# Mutations in a nanobody designed against a Bacteroidales DNA methyltransferase

The target was a site-specific, adenine-specific DNA methyltransferase from Bacteroidales.

Target sequence: MIQDPTKPLIAVFEKYRHKIEPYTLFERFMEYVIAGFDVTFSKLDRPFTLDESTACMELFSAWVTTMNEVLKTKEWYDILGDVYMSYLSGTMKKQWTGQFFTPKHICDFMAQITDPGENGGESIMDCCCGSGRMLLASHVLHPGNYCCAQDMDRICCLMTVCNFIIHGVRGEVVCGNSLDPTDYREGWKINETLNLIGIPSARAMTKEESFSYRSGMAMMKEIKVESDEVKIPATVIQQKKPQEPIQYSLFD

Starting nanobody (both chains numbered sequentially): QVQLQESGGGLVQAGGSLRLSCAGSGRTSGIYWMAWFRQAPGKEREFVSSILLSSSSGVYRDSVKGRFTIARDNAANAVYLQMNSLKPEDTAVYYCAARDFFFLTTYWGQGTQVTVSS

A model of the two together, with the target as the first chain:
């Protein structure tokens, strides 16, 4: 019988709700996952308490166990996004949140119609990534690409980082307003060494290391340079000149 | 409680080699990552290399790739850092670090001085 795959995670949230508010625990869980895969031992702003570590370990076990089963029959699944939308966002702030994640079948369809063919090794970008679903769908088609996600909502960024970790997506996530290239609040590199050591990873990323930031800044400079009659190509990304916002990412 | 002890630091000429060792003692059962960091005078502590104790391969900062090798000691709760082709820029106090699985606490050693003379 098809089971709701979010139930094992929701059961843990319900078990601990009298100790840790579910929305808070959701955010702390994602921070726990990211810190646990942080190959550079970035400093934690706030240590995990016994209650938090206990709950996060149960969530981690449920998350990995459930995803391992689901991925036997699905190529990708955003369980964190589904928990967020169905369990946590029921507080009725609909208009204000704007937290509507694209349904899976639409993500798969859009990935197919924007597919660049066999252009592995390229960068693909989603500047309003939500929980990262569009990039997960694209990764299935071209697992060698470097996926660049951005969202101004930090919870969405954290979901995307965790989704990249468990799906083996190599890329980066930037928290900031994509309409302002200088708005870099926080960033992560994910799975940099997965192909070398076979182990998922995450770490804090400086804006100087960010493809998204450098591409956004290069576009700003190119616009200014065109008015001054000098053209400078975007950095070492390949492929083609900035013509539209998606030039730095082939579809995927 | 975890205690880390570094050894193997010293003075070496540019182009030379050193091998740092870090041994862990105490309640080490939850330790799953070990790493080397370094701190030059007046600078912030920076990541050098790390290894997941279940893995045979390490992660390295770009400036040391190909010159430094982190490896686990098969017989002990220990790691070492083989540093080859040393440069004056590698001069720093080198710190061993370990991360606990359950609390994600980082434990630090006391540090060992590495000085590379030109």
């Amino acid at each position: 019988m098809i089971q709701d795959p979010t139930k094992p995670l929701i059961a843990v949230f319900e078990k601990y709700r009298h100790k840790i508010e579910p929305y808070t625990l959701f955010e702390r869980f994602m921070e726990y996952v990211i810190a646990g895969f942080d190959v550079t031992f970035s400093k934690l702003d706030r240590p995990f308490t016994l209650d938090e570590s206990t709950a996060c370990m149960e969530l981690f076990s449920a998350w990995v166990t459930t995803m391992n089963e689901v991925l036997k029959t699905k190529e990708w699944y955003d369980i964190l996004g589904d928990v967020y939308m169905s369990y946590l966002s029921g507080t009725m702030k609909k208009q204000w949140t704007g937290q509507f994640f694209t349904p899976k079948h639409i993500c798969d369809f859009m990935a197919q119609i924007t597919d660049p063919g066999e252009n592995g090794g390229e960068s693909i970008m989603d500047c309003c990534c939500g929980s990262g679903r569009m990039l997960l769908a694209s990764h299935v088609l071209h697992p060698g690409n470097y996926c660049c996600a951005q969202d101004m909502d930090r919870i969405c960024c954290l979901m995307t980082v965790c989704n990249f970790i468990i799906h083996g997506v190599r890329g980066e996530v930037v928290c900031g307003n994509s309409l302002d290239p200088t708005d870099y609040r926080e960033g992560w590199k994910i799975n940099e060494t997965l192909n070398l050591i076979g182990i998922p990873s995450a770490r804090a990323m400086t804006k100087e290391e960010s493809f998204s930031y450098r591409s956004g800044m290069a576009m700003m400079k190119e616009i200014k340079v065109e008015s001054d009659e000098v053209k400078i190509p975007a950095t070492v990304i390949q492929q083609k000149k900035p013509q539209e916002p998606i030039q730095y990412s082939l579809f995927d | 409680q975890v205690q880390l002890q570094e050894s193997g630091g010293g003075l070496v000429q540019a182009g030379g080699s050193l091998r740092l060792s870090c041994a862990g003692s105490g309640r080490t059962s939850g330790i799953y990552w070990m790493a080397w960091f370094r701190q030059a005078p007046g600078k912030e502590r920076e990541f050098v290399s790390s290894i997941l104790l279940s893995s045979s391969s390490g992660v390295y900062r770009d400036s040391v790739k190909g010159r430094f090798t982190i490896a686990r000691d098969n017989a002990a709760n220990a790691v070492y850092l083989q540093m080859n082709s040393l440069k004056p820029e590698d001069t720093a106090v080198y710190y061993c670090a370990a991360r606990d699985f359950f609390f994600l606490t980082t434990y630090w050693g006391q540090g060992t001085q590495v000085t590379v003379s030109s």

All structures and effects on binding described here were computed, and none was measured.

1. F102L, in CDR3 of the nanobody, was strongly disfavored by the calculation. Phe102 had lain against Leu50, Ser53, Thr54 and Met57 of a target helix, while its backbone formed hydrogen bonds with the target's Tyr32 and Ser53. With leucine in its place, the nanobody could not be positioned reliably, so there were no new contacts to compare. A branched aliphatic side chain may have fitted this surface poorly, despite being hydrophobic. The starting design remained the parent sequence.

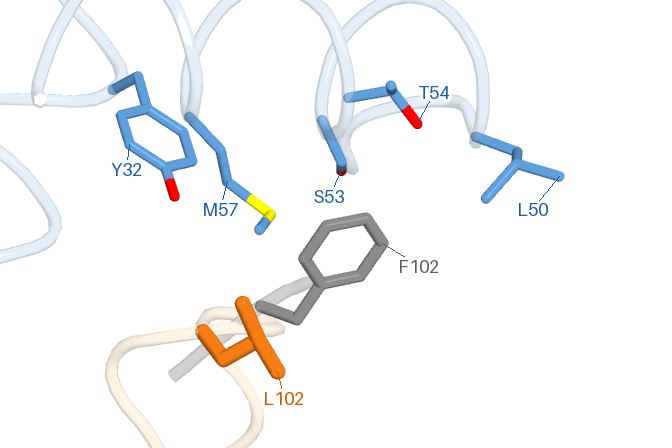
F102L is shown with target residues Tyr32, Leu50, Ser53, Thr54 and Met57, with the old side chain in gray, the new one in orange and the target's residues in blue. Throughout, dashed lines are the polar contacts of just the one model drawn; the text counts only contacts that most of the models share.

2. Y32S, in CDR1, was expected to enhance affinity. The nanobody's Tyr32 had formed a hydrogen bond to the backbone of the target's Gly36, whereas serine made no persistent contact. Meanwhile, Arg99 in CDR3 exchanged a hydrogen bond to the backbone of the target's Ala35 for one to that of Phe41. Removing the bulky ring may have let neighboring residues settle more favorably, although the contacts alone did not establish this. The variant became the parent sequence.

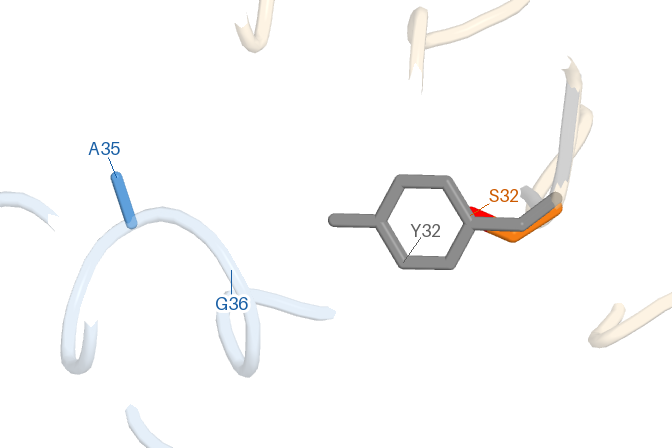
The Y32S mutation is shown beside Ala35 and Gly36 of the target.

3. F102M produced a large predicted loss. Methionine preserved the backbone hydrogen bonds to the target's Tyr32 and Ser53 and still touched Ser53 and Met57, but it gave up the contacts that the phenyl ring had made with Leu50 and Thr54. The flexible chain covered less of the helix, though this may not have been the whole reason for so large an effect. Phe102 was retained.

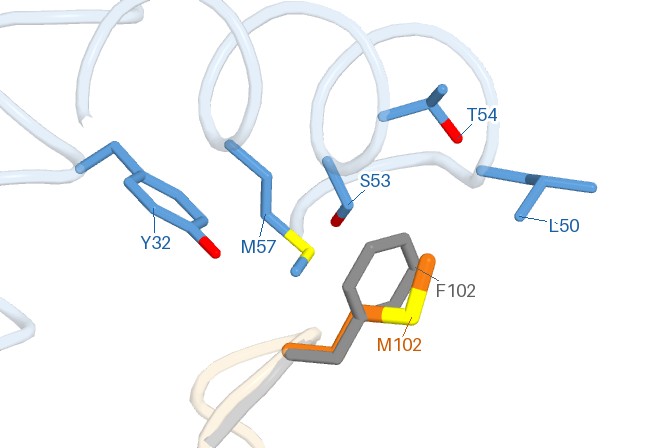
Position 102 is shown for F102M, together with the target's Tyr32, Leu50, Ser53, Thr54 and Met57.

4. The CDR3 variant F103Q ranked far worse than the parent sequence. Phe103 had rested on the target's Thr49, Leu50 and Ser53, and glutamine held no lasting contact there. The nanobody also shifted: its Phe101 moved from Met57 to Gly36 and Phe60 of the target, its Phe102 left Leu50, and its Arg99 lost a hydrogen bond to the backbone of Ser42. These changes suggested that the ring at position 103 helped to seat the whole loop, which a flexible amide could not do. The mutation was discarded.

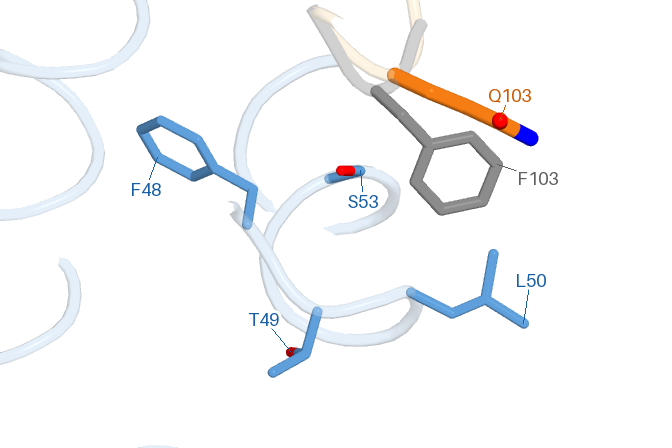
F103Q is shown near target residues Phe48, Thr49, Leu50 and Ser53.

5. R99I, also in CDR3, was expected to hurt binding severely. Arg99 had both lain against the target's Phe41 and formed hydrogen bonds to the backbone of Phe41 and Ser42. The isoleucine variant yielded no trustworthy model of the complex. Isoleucine is shorter and has no side-chain hydrogen-bond donors, so it probably could not serve the polar groups of this target loop. The parent sequence was unchanged.

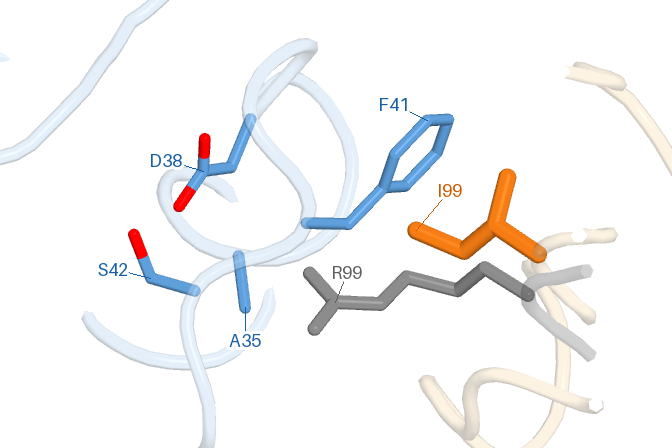
The site of R99I is shown with the target's Ala35, Asp38, Phe41 and Ser42.

6. W33R, in CDR1, gave a predicted gain. Tryptophan had contacted both Val39 and Phe41 of the target, and arginine kept only Phe41. The nanobody's Arg99, however, now formed a salt bridge with the target's Asp38 in place of its hydrogen bond to the Phe41 backbone. The benefit may therefore have been indirect, with the replacement of the broad indole allowing another residue to reach the carboxylate. This variant, carrying both Y32S and W33R, became the parent sequence.

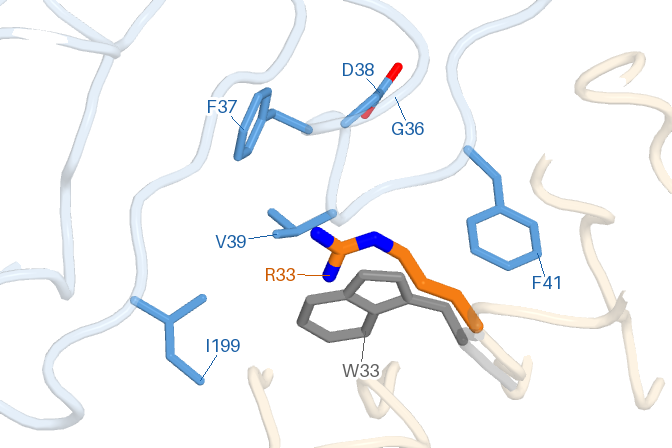
W33R is shown among target residues Gly36, Phe37, Asp38, Val39, Phe41 and Ile199.

7. F103H was expected to reduce affinity. In the parent sequence, Phe103 lay against the target's Thr49 and Leu50, whereas histidine only grazed Phe48, Leu50 and Ser53. The imidazole is flat and aromatic, but it is smaller and more polar than a phenyl ring and was probably a poorer partner for this largely nonpolar patch. Phenylalanine was kept.

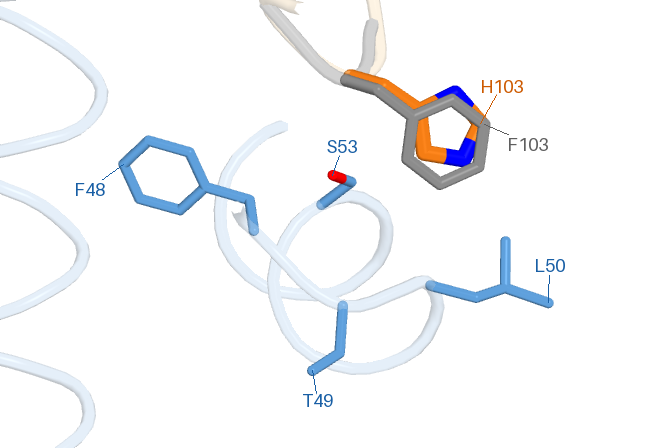
The F103H mutation is shown with Phe48, Thr49, Leu50 and Ser53 of the target.

8. L104R, in CDR3, left the predicted affinity essentially unchanged. Arginine maintained the contacts of leucine with the target's Tyr32, Ala35 and Phe48, presumably through its aliphatic stem, and added a contact with Gly36 and a hydrogen bond to the Tyr32 backbone. The nanobody moved as well, so that its Arg33 reached the target's Val39, while its Ser57 lost Ile197 and its Phe103 lost Thr49. The gains and losses may have canceled, and the mutation was not adopted.

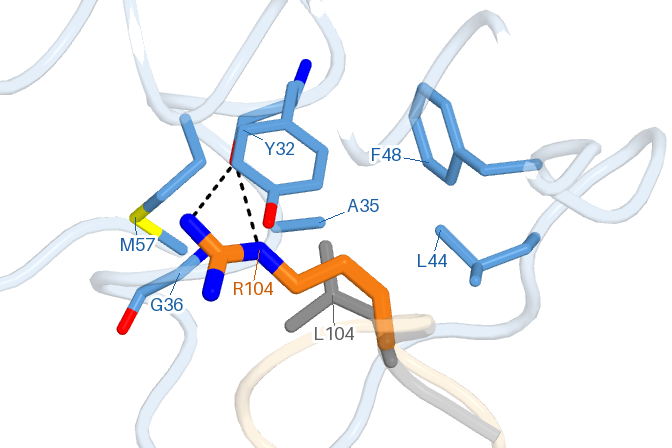
L104R is shown with the target's Tyr32, Ala35, Gly36, Leu44, Phe48 and Met57.

9. The calculation heavily disfavored A35P, at the end of CDR1. Proline touched the target's Phe41 just as alanine had, but the surrounding contacts changed. The nanobody's Phe37 moved from Phe41 to Thr40, its Val59 moved from Val39 to Thr193, and its Ser50 lost a hydrogen bond to the Val39 backbone. Its Arg99 gained a hydrogen bond to the backbone of the target's Ala35, evidently without compensating. Proline lacks an amide hydrogen and restricts the backbone, so it may have distorted the strand supporting this binding surface. Alanine stayed in the parent sequence.

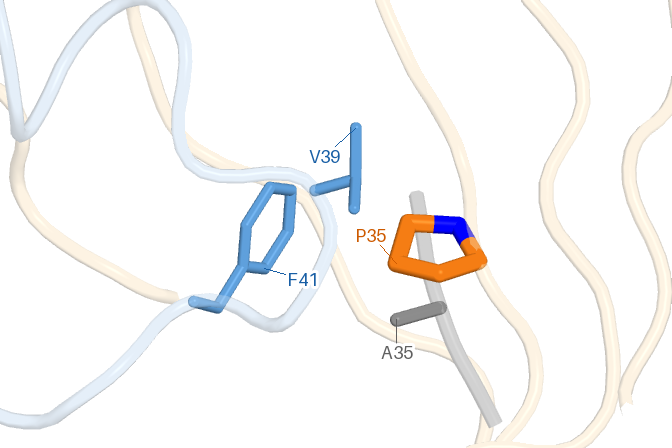
The nanobody mutation A35P is shown next to target residues Val39 and Phe41.

10. F101L, in CDR3, ranked about level with the parent sequence. Leucine lost the contact between the phenyl ring and the target's Met57, but the backbone hydrogen bond to the target's Tyr32 survived. The ring thus appeared to contribute little, and the main chain may have mattered more at this position. The mutation was not carried forward.

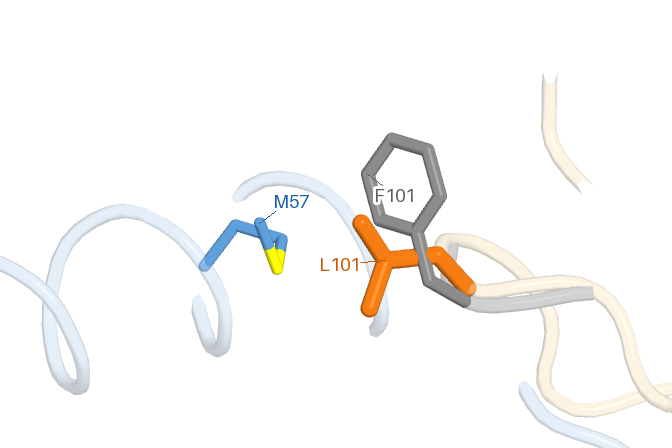
F101L is shown alongside Met57 of the target.

11. F103Y was predicted neither to help nor to hurt. Tyrosine lay against the target's Thr49 and Leu50 as phenylalanine had, and its hydroxyl found no new partner. Taken with the glutamine and histidine variants, this suggested that the site needed a six-membered aromatic ring and could accommodate a polar group at its tip. The parent sequence kept Phe103.

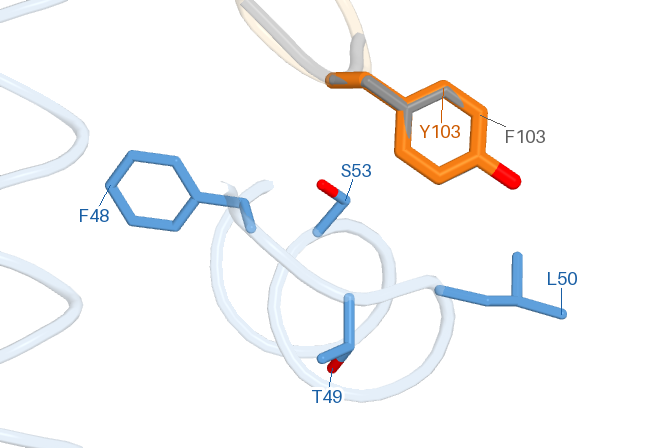
Position 103 is shown for F103Y, with target residues Phe48, Thr49, Leu50 and Ser53.

12. F102Q made little difference to the predicted affinity. Glutamine retained the backbone hydrogen bond to the target's Tyr32 and the contact with Met57, but lost the hydrogen bond to Ser53 and the packing with Leu50, Ser53 and Thr54. The nanobody's Arg33 gained a hydrogen bond to the backbone of the target's Gly36, which may have offset these losses. Leucine and methionine had been tested before Arg33 was present, so their much poorer results could have reflected either the side chain or the background. The contacts did not settle the question, and Phe102 remained.

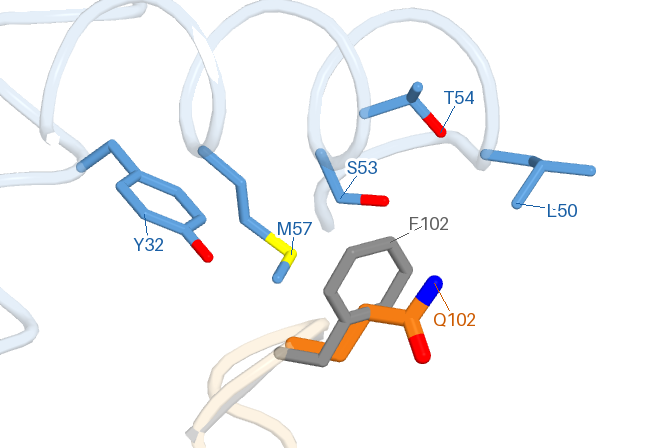
F102Q is shown with Tyr32, Leu50, Ser53, Thr54 and Met57 of the target.

13. A large predicted loss followed R99N. Asparagine still touched the target's Phe41, but both the salt bridge with Asp38 and the hydrogen bond to the Ser42 backbone disappeared. Since neither this short polar residue nor the nonpolar isoleucine could stand in for arginine, the position probably depended on a long side chain ending in a charged hydrogen-bond donor. Arg99 was retained.

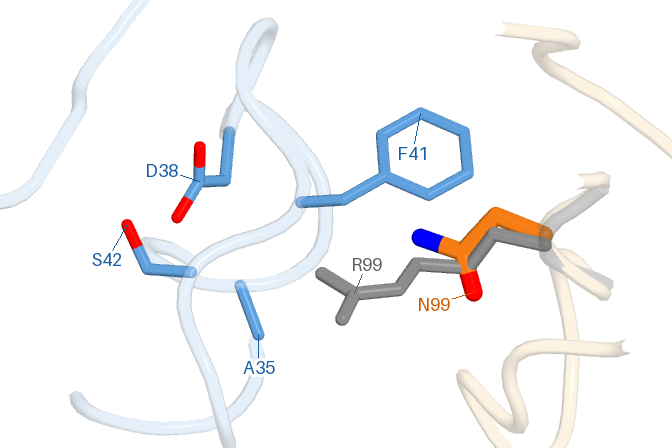
The R99N mutation is shown near target residues Ala35, Asp38, Phe41 and Ser42.

14. A97S, at the base of CDR3, was neutral in the calculation. Serine contacted the target's Phe41 as alanine had. Elsewhere, the nanobody's Val59 gained a contact with the target's Thr193, and its Thr106 lost one with Phe41. There appeared to be room for a small hydroxyl beside the ring, but it formed no hydrogen bond to the target, and the mutation was not kept.

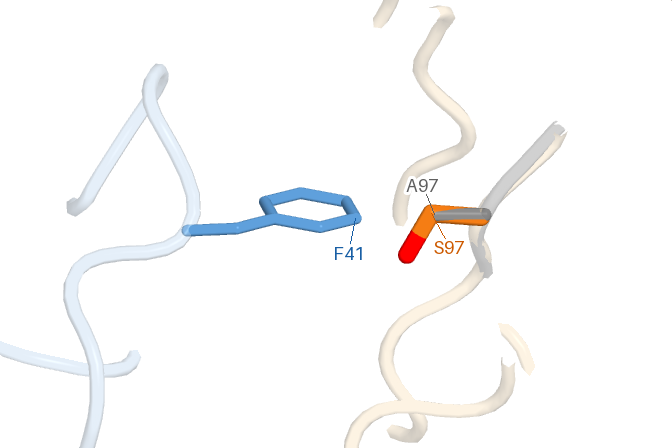
A97S is shown beside the target's Phe41.

The best design was the variant carrying Y32S and W33R. It ranked far better than the starting nanobody, and its interface was modeled with confidence.

Final sequence: QVQLQESGGGLVQAGGSLRLSCAGSGRTSGISRMAWFRQAPGKEREFVSSILLSSSSGVYRDSVKGRFTIARDNAANAVYLQMNSLKPEDTAVYYCAARDFFFLTTYWGQGTQVTVSS

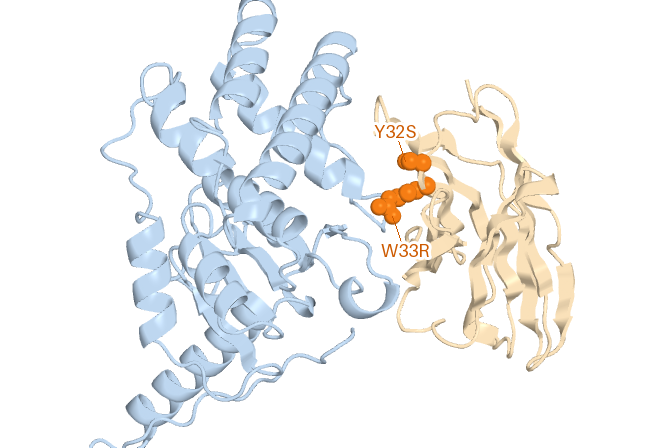
The whole final complex is shown with the target in pale blue, the nanobody in pale orange and the side chains that differ from the start as orange spheres.

The predictions favored a binder that enclosed the target's Phe41, here with Arg33, Ala35, Phe37, Ala97, Arg99 and Thr106, and that met the polar groups of the same loop. Arginine was strongly preferred at binder position 99, where it reached the target's Asp38 and the Ser42 backbone. In CDR1, serine at 32 and arginine at 33 were favored over the original aromatic residues, and alanine or serine served at 97 in CDR3. The binder's Phe47, Ser50, Leu52, Ser57 and Val59 extended the interface across the target's Val39, Thr40, Ile197 and Ile199, but were not varied.

Along the target's surface from Thr49 to Met57, the predictions favored phenylalanine or tyrosine at binder position 103 and phenylalanine at 102, where glutamine was also tolerated once Arg33 was present. Position 101 accepted phenylalanine or leucine, and 104 accepted leucine or arginine. The calculation argued against proline at 35, isoleucine or asparagine at 99, glutamine or histidine at 103 and, in the backgrounds tested, leucine or methionine at 102.